Researcher: The target is an NAD(P)-binding domain-containing protein from Pseudomonas, possibly just one domain of it, and the binder is an 84-residue minibinder.

Target sequence: MKNLETPAVKLAVYGAQSSVGHALMVEALARQFETTLVLDDLNAVDARPGLSTVQGNLYDAISVSQSIAGKDAVVCVLPTDKADTQFHQTFKAVTALLDGLPVAGVKRLLLVGDFAWLDAGSAGLTEPLQQLQDRLIASPVVWTLFDAVSGDTEPGLLGSFASQVVDEVCHAENMHQRIRIHSQASPAAPAADVDVMPQP

Starting binder: SNMSWKELVKEALKIVEKAKKNGMDEDDEIYLSYLIFLLRKRVKQADKEGIKLLERVYKILKELGMEKNAEVVEEILKMARALQ

The predicted pose of the binder on its target:
């Protein structure tokens, strides 16, 4: 433990069954976070010291609020199927998180996914995507979006990716941010590109 | 791996043809909105068969009264034709 006088950070994790989500869980545990996985199947992950599991439904705001009660932060690996087929799940997950976190009194949200649709601007989107963009901008949730770029989440790079995401849990940021994490195999790229979307 | 531009159009066509028969499903409407975004983003990949299929999508969107979707699809068609 790094500081016995400070309570451990209490982190809820969605998507731990993915390779990215697993890497996030491992990194959180290595930093001695009190880590809770929210799963739809409790048998999906083996027990580990410092790890708790709860059953929950990422697509239901009431379930989200119940599953994350008492946590300091939520990290969610969104269902970003590279086949372009699963966006309605991403839409419902983000909607449920934005609704559920305020109900639970949890302010910190980290999302890992494909957020290219936010680059289109409001004029380039149709409903209901434009409404979701507006909700992100207006949300009282202190969120950070991490773009999962192809190649940066390859097995040999997951540790570096996970380390950079978990670094942001502990940062005292009070604004909406979007970070693009680049591979550490090439030293030419900056560690992150930050798009700041101020919240009035 | 990403879907090709033509494959994205075929998915959009499935949604709007289903909606013509059964009304628009909530999950389908979300997915359709994302597919339209992808078609615009990847318009440089458009091919002639895909354009023909997207013209069918446009017509069905107009029949369904989905005017904003139809407008965006019409803009995508104009861009795709210009790139041929």
């Amino acid at each position: 433990m790094k500081n016995l006088e400070t309570p451990a950070v209490k982190l809820a994790v969605y998507g731990a069954q993915s390779s990215v989500g697993h890497a996030l869980m491992v990194e959180a545990l290595a930093r001695q976070f009190e880590t809770t996985l929210v799963l739809d199947d409790l048998n999906a992950v083996d027990a580990r010291p410092g790890l708790s599991t709860v059953q929950g439904n990422l697509y239901d705001a009431i379930s989200v609020s119940q599953s994350i009660a008492g946590k300091d932060a939520v990290v969610c690996v969104l269902p970003t199927d590279k086949a372009d087929t699963q966006f309605h799940q991403t839409f419902k997950a983000v909607t449920a998180l934005l609704d559920g976190l305020p109900v639970a009194g949890v302010k910190r949200l980290l999302l890992v996914g494909d957020f290219a649709w936010l680059d289109a601007g409001s004029a380039g989107l149709t409903e209901p995507l434009q409404q979701l963009q507006d909700r992100l901008i207006a949300s009282p949730v202190v969120w950070t979006l991490f773009d999962a770029v192809s190649g940066d989440t390859e097995p040999g790079l997951l540790g570096s990716f996970a380390s950079q995401v978990v670094d942001e849990v502990c940062h005292a940021e009070n604004m909406h941010q979007r970070i693009r994490i680049h591979s550490q195999a090439s030293p030419a790229a900056p560690a992150a590109d930050v798009d700041v979307m101020p919240q009035p | 791996s990403n879907m090709s531009w033509k494959e994205l159009v075929k998915e959009a066509l499935k949604i709007v043809e289903k909606a013509k028969k059964n009304g628009m499903d909530e999950d389908d409407e979300i997915y359709l909105s994302y597919l339209i975004f992808l078609l615009r983003k990847r318009v440089k990949q458009a091919d002639k068969e895909g354009i023909k299929l997207l013209e069918r999508v446009y017509k069905i969107l107009k029949e369904l009264g989905m005017e904003k979707n139809a407008e965006v699809v019409e803009e995508i068609l104009k861009m795709a034709r210009a790139l041929q």

Where is the site?

Modeller: It covers two stretches of target loop and helix, roughly A83 to K92 and D114 to L129. The binder meets them with helices 2 and 4 and its N-terminal loop. All structures and outcomes here are model predictions, so experiments might show something different. Each variant is compared with the working design, the best so far.

Researcher: The binder's S33, in helix 2, hydrogen-bonds to the target's T126 and the backbone of T126 and E127, and lies against L129. Briefly: S33G and predicted binding?

Modeller: It impairs it. Glycine only grazes the target's T126 and L129, and the binder's V72 loses touch with T126. The serine hydroxyl probably holds this target loop in place, and glycine has no side chain to do that.

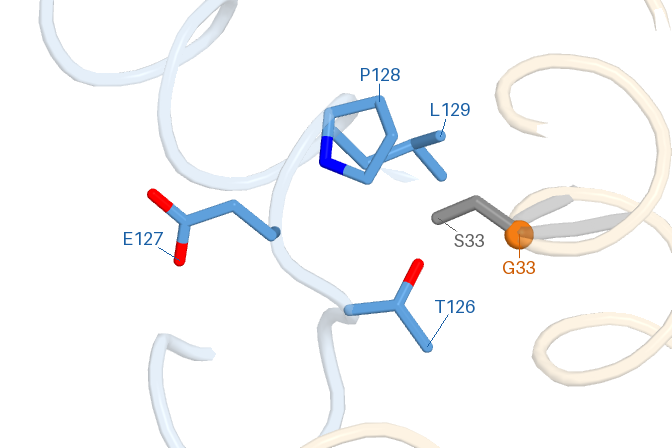
S33G near the target's T126, E127, P128 and L129, with the old side chain gray, the new one orange and target residues blue. Here and below, any dashes link polar atoms that lie close in one sampled model; the text counts only contacts that most of the models share.

Researcher: F37, also in helix 2, rests on the target's A116, W117 and A120. Would you expect F37I to destabilise the complex?

Modeller: Yes, it is likely destabilised a great deal. Isoleucine keeps the target's W117 and picks up L125 but leaves both alanines, and the binder's L38 parts from the target's D84. Its shape may suit this nonpolar patch poorly, though the contacts alone don't settle the cause.

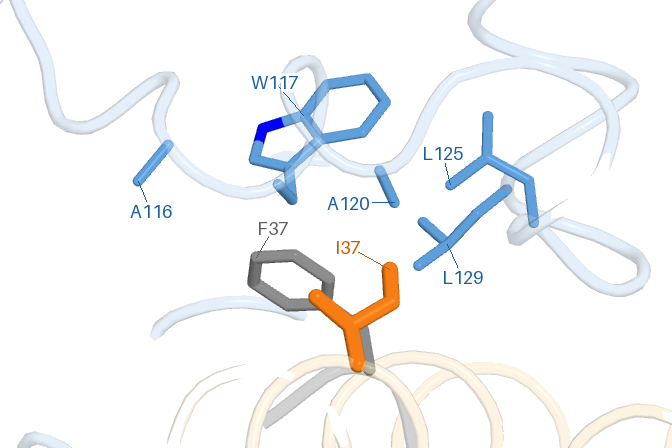
F37I with the target's A116, W117, A120 and L125.

Researcher: K68, in helix 4, touches the target's T126. Is binding lost with K68E?

Modeller: No, it's predicted to be preserved. Glutamate still touches T126, although the binder's N69 no longer does. The lysine has no salt bridge to lose, which may be why reversing the charge matters so little. The substitution isn't kept.

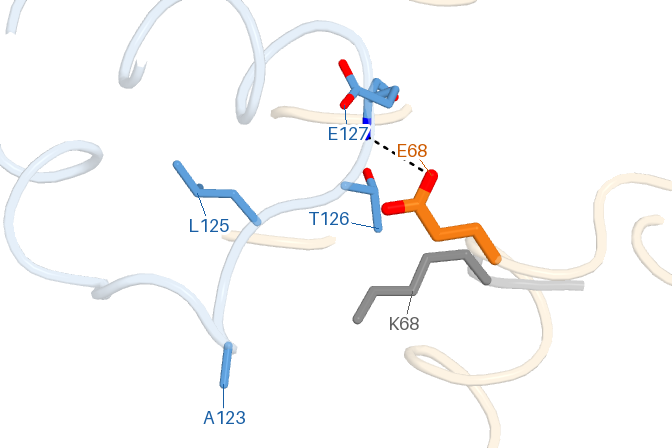
K68E beside the target's T126 and E127.

Researcher: Y34, in helix 2, packs against the target's F87 and L129. Tighter or looser binding after Y34V?

Modeller: Much looser, in the prediction. Valine reaches the same residues, but the binder's I30 loses the target's F87. A short, branched side chain probably can't fill the space between these hydrophobic groups as the ring does.

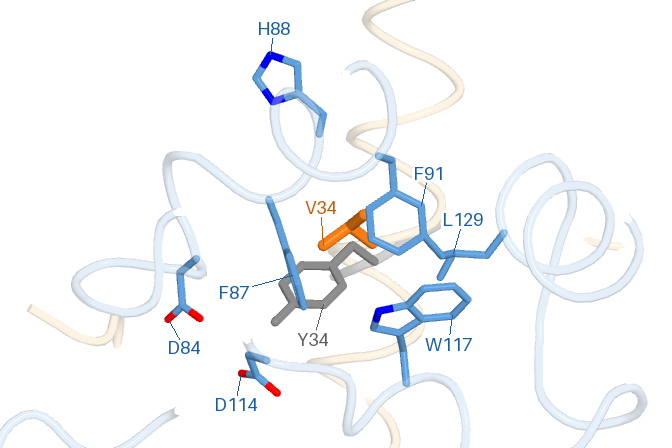
Y34V among the target's F87, W117 and L129.

Researcher: Back to F37, on the target's A116, W117 and A120. Does the F37Y variant lose or gain affinity relative to the working design?

Modeller: Neither, as computed. Tyrosine keeps those contacts, adds the target's L125 and hydrogen-bonds to the backbone of W117. The new bond may only repay the cost of taking a hydroxyl out of water. Phenylalanine stays.

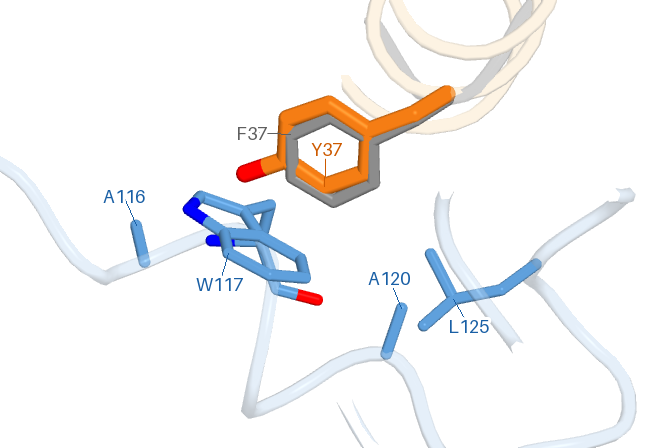
F37Y with the target's A116, W117, A120 and L125.

Researcher: Y34S replaces the ring that lies on the target's F87 and L129. Briefly, what is the predicted effect on binding?

Modeller: It impairs it severely. The binder has no reliable placement, so I can't describe new contacts. Together with valine, this suggests the position needs a large hydrophobic surface.

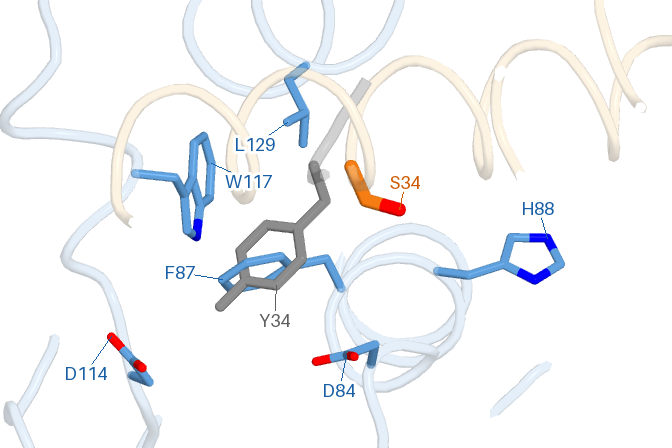
Y34S near the target's F87, W117 and L129.

Researcher: Would you expect S33D, replacing the serine bonded to the target's T126 and E127, to destabilise the complex?

Modeller: Yes, it is likely to be strongly destabilised, and its arrangement is too uncertain to read contacts from. Aspartate is larger, charged and unable to donate a hydrogen bond, so it plausibly fits badly against backbone carbonyls. Like glycine, it lacks the hydroxyl.

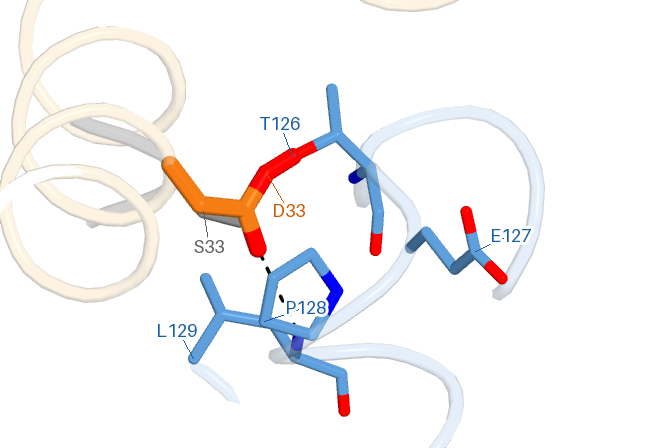
S33D beside the target's T126, E127, P128 and L129.

Researcher: S1, in the binder's N-terminal loop, has no steady contact with the target. Is binding lost with S1T?

Modeller: No, predicted binding holds. Threonine only brushes the target's D81 and D84, and a conservative change at a chain end probably has little to act on. It isn't carried forward.

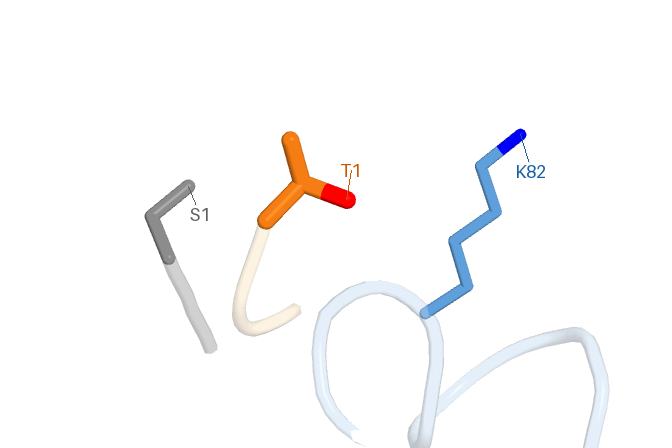
S1T with the target's K82.

Researcher: E29, in helix 2, leans on the target's P128. Tighter or looser after E29A?

Modeller: Neither, really, in the model. Alanine just skims the target's E127 and P128. The binder's Y31 loses its hydrogen bond to the target's D84 backbone, and S33 its bond to the T126 side chain, so neither those bonds nor the glutamate seem essential. E29 stays.

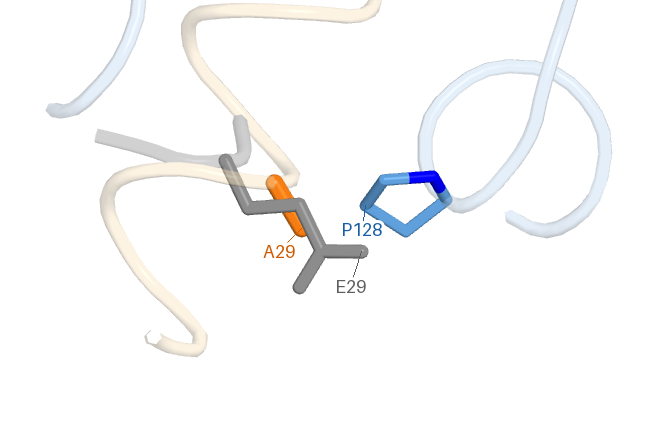
E29A next to the target's P128.

Researcher: F37V shortens the side chain covering the target's A116, W117 and A120. Does that variant lose or gain affinity?

Modeller: Neither gain nor loss is predicted, and it isn't kept. Valine holds W117 and A120 while giving up A116. So a ring isn't strictly required, though it is unclear why valine fares so much better than isoleucine.

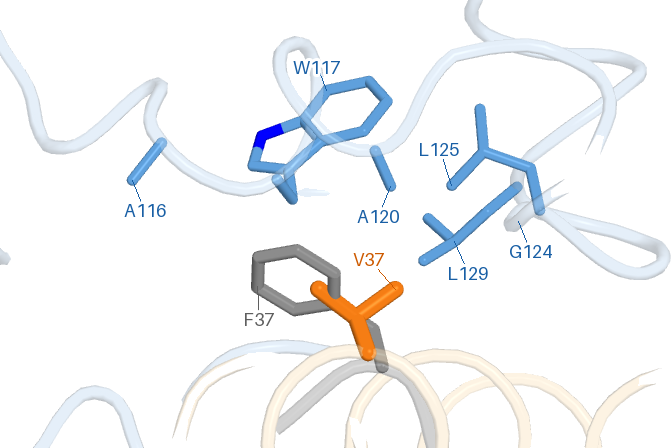
F37V with the target's A116, W117 and A120.

Researcher: Briefly: F37T, on that same patch, and predicted binding?

Modeller: It impairs it greatly. Threonine touches the target's W117 and A120 as valine does, but the target's D84 loses its backbone hydrogen bond with the binder's M3, its contact with L38 and its salt bridge with R42. Threonine is about valine's size, so a hydroxyl this close to the nonpolar patch may be the trouble.

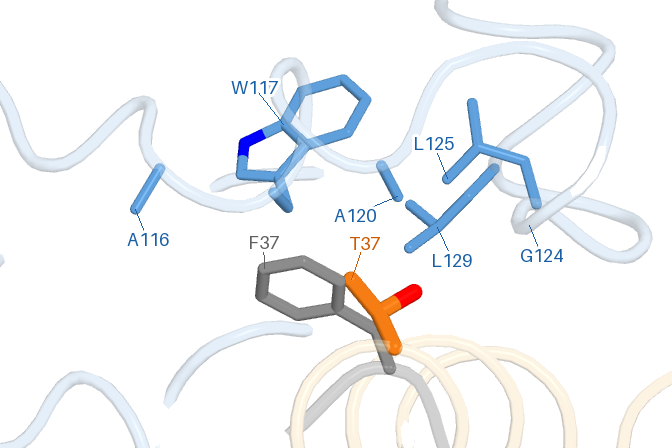
F37T with the target's A116, W117 and A120.

Researcher: Would you expect F37L, again replacing the ring on the target's A116, W117 and A120, to destabilise the complex?

Modeller: Yes, the model has it far less stable. Leucine contacts the target's W117, A120 and L129, missing A116. Valine misses A116 too, so the contacts don't explain the drop. Hydrophobicity alone is apparently not enough here.

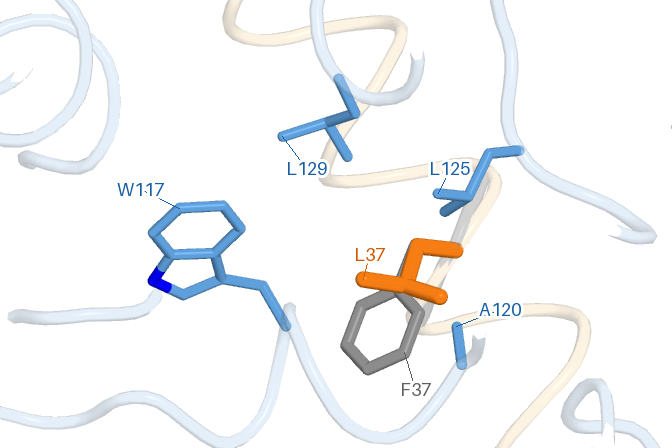
F37L near the target's W117, A120 and L129, with the old binder laid onto the new pose.

Researcher: N69, in helix 4, touches the target's T126. Is binding lost with N69F?

Modeller: No, a gain is predicted, and this variant becomes the working design. Phenylalanine spreads across the target's T126, E127 and P128. The binder's S33 gains a hydrogen bond to the target's L129 backbone, and K68 now meets E127. A broad ring probably covers this stretch better than a small polar amide can.

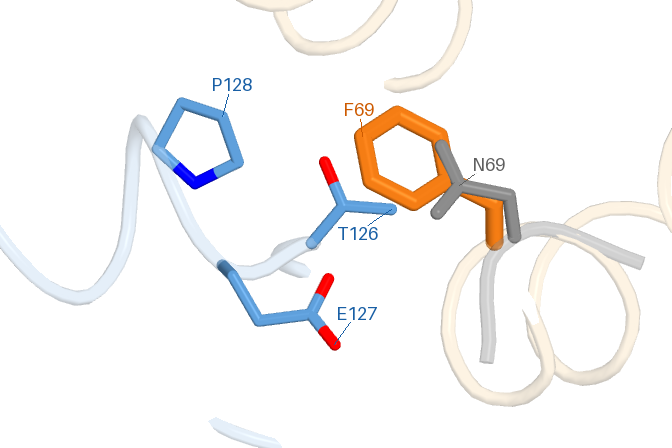
N69F against the target's T126, E127 and P128.

Researcher: In that design Y31, in helix 2, lies on the target's D84 and T85 and hydrogen-bonds to the D84 backbone. Tighter or looser after Y31D?

Modeller: Tighter, by prediction, so it joins N69F in the working design. Aspartate sits against the target's Q86 and H88, hydrogen-bonding to the H88 side chain and the backbone of F87 and H88. The binder's M3 and E11 now reach the target's T85, and Y34 reaches D84. Backbone NH groups at the start of a helix often lack partners, and a short acceptor likely caps them well.

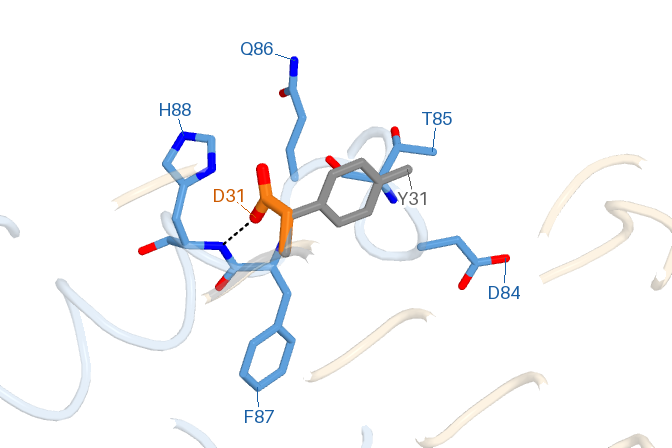
Y31D with the target's D84, T85, Q86, F87 and H88.

Researcher: The binder's K68 now touches the target's E127. Does the K68F variant lose or gain affinity against the working design?

Modeller: Its computed affinity is about the same. Phenylalanine lies on the target's T126 and E127, while the binder's F37 loses a contact it had with the target's L129. This position seems to care little about side-chain chemistry, and lysine stays.

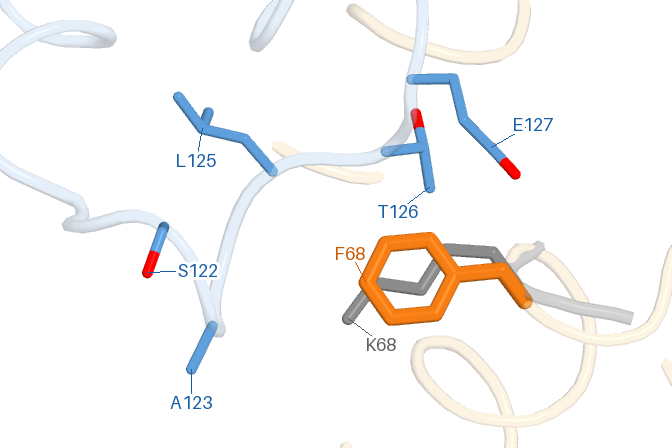
K68F beside the target's T126 and E127.

Researcher: The binder's D31 touches the target's Q86 and bonds to F87 and H88. Briefly: D31N and predicted binding?

Modeller: No real effect. Asparagine keeps those interactions and adds a hydrogen bond to the target's T85 backbone. That suggests a short hydrogen-bonding side chain matters more than the negative charge. Aspartate is retained.

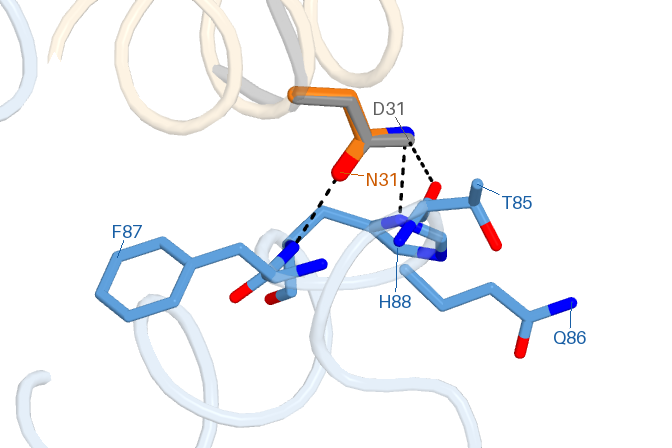
D31N with the target's T85, Q86, F87 and H88.

Researcher: The binder's F69 now rests on the target's T126 and P128. Would you expect F69Y to destabilise the complex?

Modeller: No, stability likely stays the same, and phenylalanine remains. Tyrosine keeps T126 but leaves P128, which the binder's I30 picks up, while the binder's I36 loses T126. Either ring seems to serve, and the hydroxyl finds no target partner.

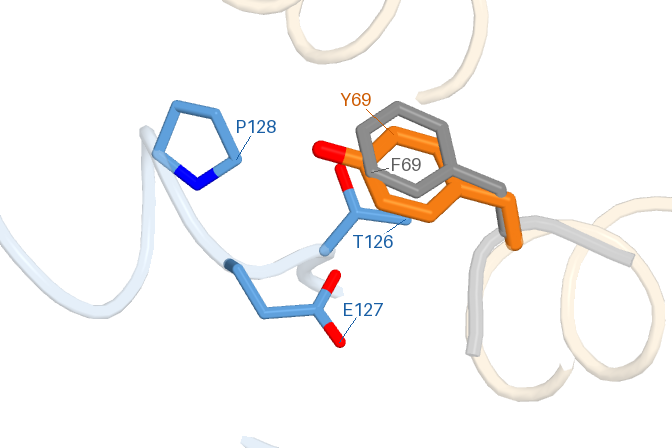
F69Y near the target's T126, E127 and P128.

Researcher: I30, in helix 2, packs against the target's F87, H88 and F91. Is binding lost with I30M?

Modeller: No, it's expected to be preserved. Methionine keeps H88 and F91 but lets go of F87, and the binder's F69 gains the target's E127. A flexible nonpolar chain probably covers these rings about as well. The substitution isn't adopted.

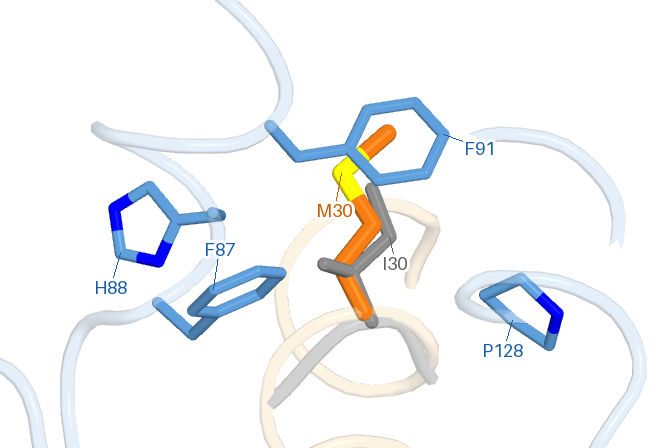
I30M with the target's F87, H88 and F91.

Researcher: Which design comes out best overall?

Modeller: The one carrying N69F and Y31D. It is predicted to bind far better than the start, and its modelled interface is confident.

Final binder: SNMSWKELVKEALKIVEKAKKNGMDEDDEIDLSYLIFLLRKRVKQADKEGIKLLERVYKILKELGMEKFAEVVEEILKMARALQ

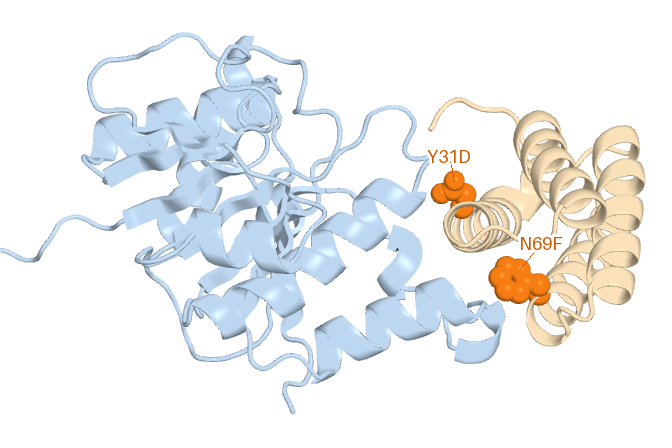
The whole final complex, with the target pale blue, the binder pale orange and the side chains at Y31D and N69F as orange spheres.

Researcher: So what does this target want from a binder?

Modeller: The predictions favor a helix with a hydrophobic centre and short polar anchors. At binder position 34 they favor a large ring against the target's F87, W117 and L129. Position 37 takes phenylalanine, tyrosine or valine over the target's W117 and A120, and position 30 takes isoleucine or methionine against its H88 and F91. The anchors are serine at 33, bonding to the target's T126 to L129 stretch, and aspartate or asparagine at 31, bonding to its F87 and H88. From helix 4, an aromatic ring at 69 over the target's T126 is favored.

They disfavor valine or serine at 34, glycine or aspartate at 33, and isoleucine, leucine or threonine at 37. Binder positions 1, 29 and 68 tolerate the substitutions tried, with no predicted gain.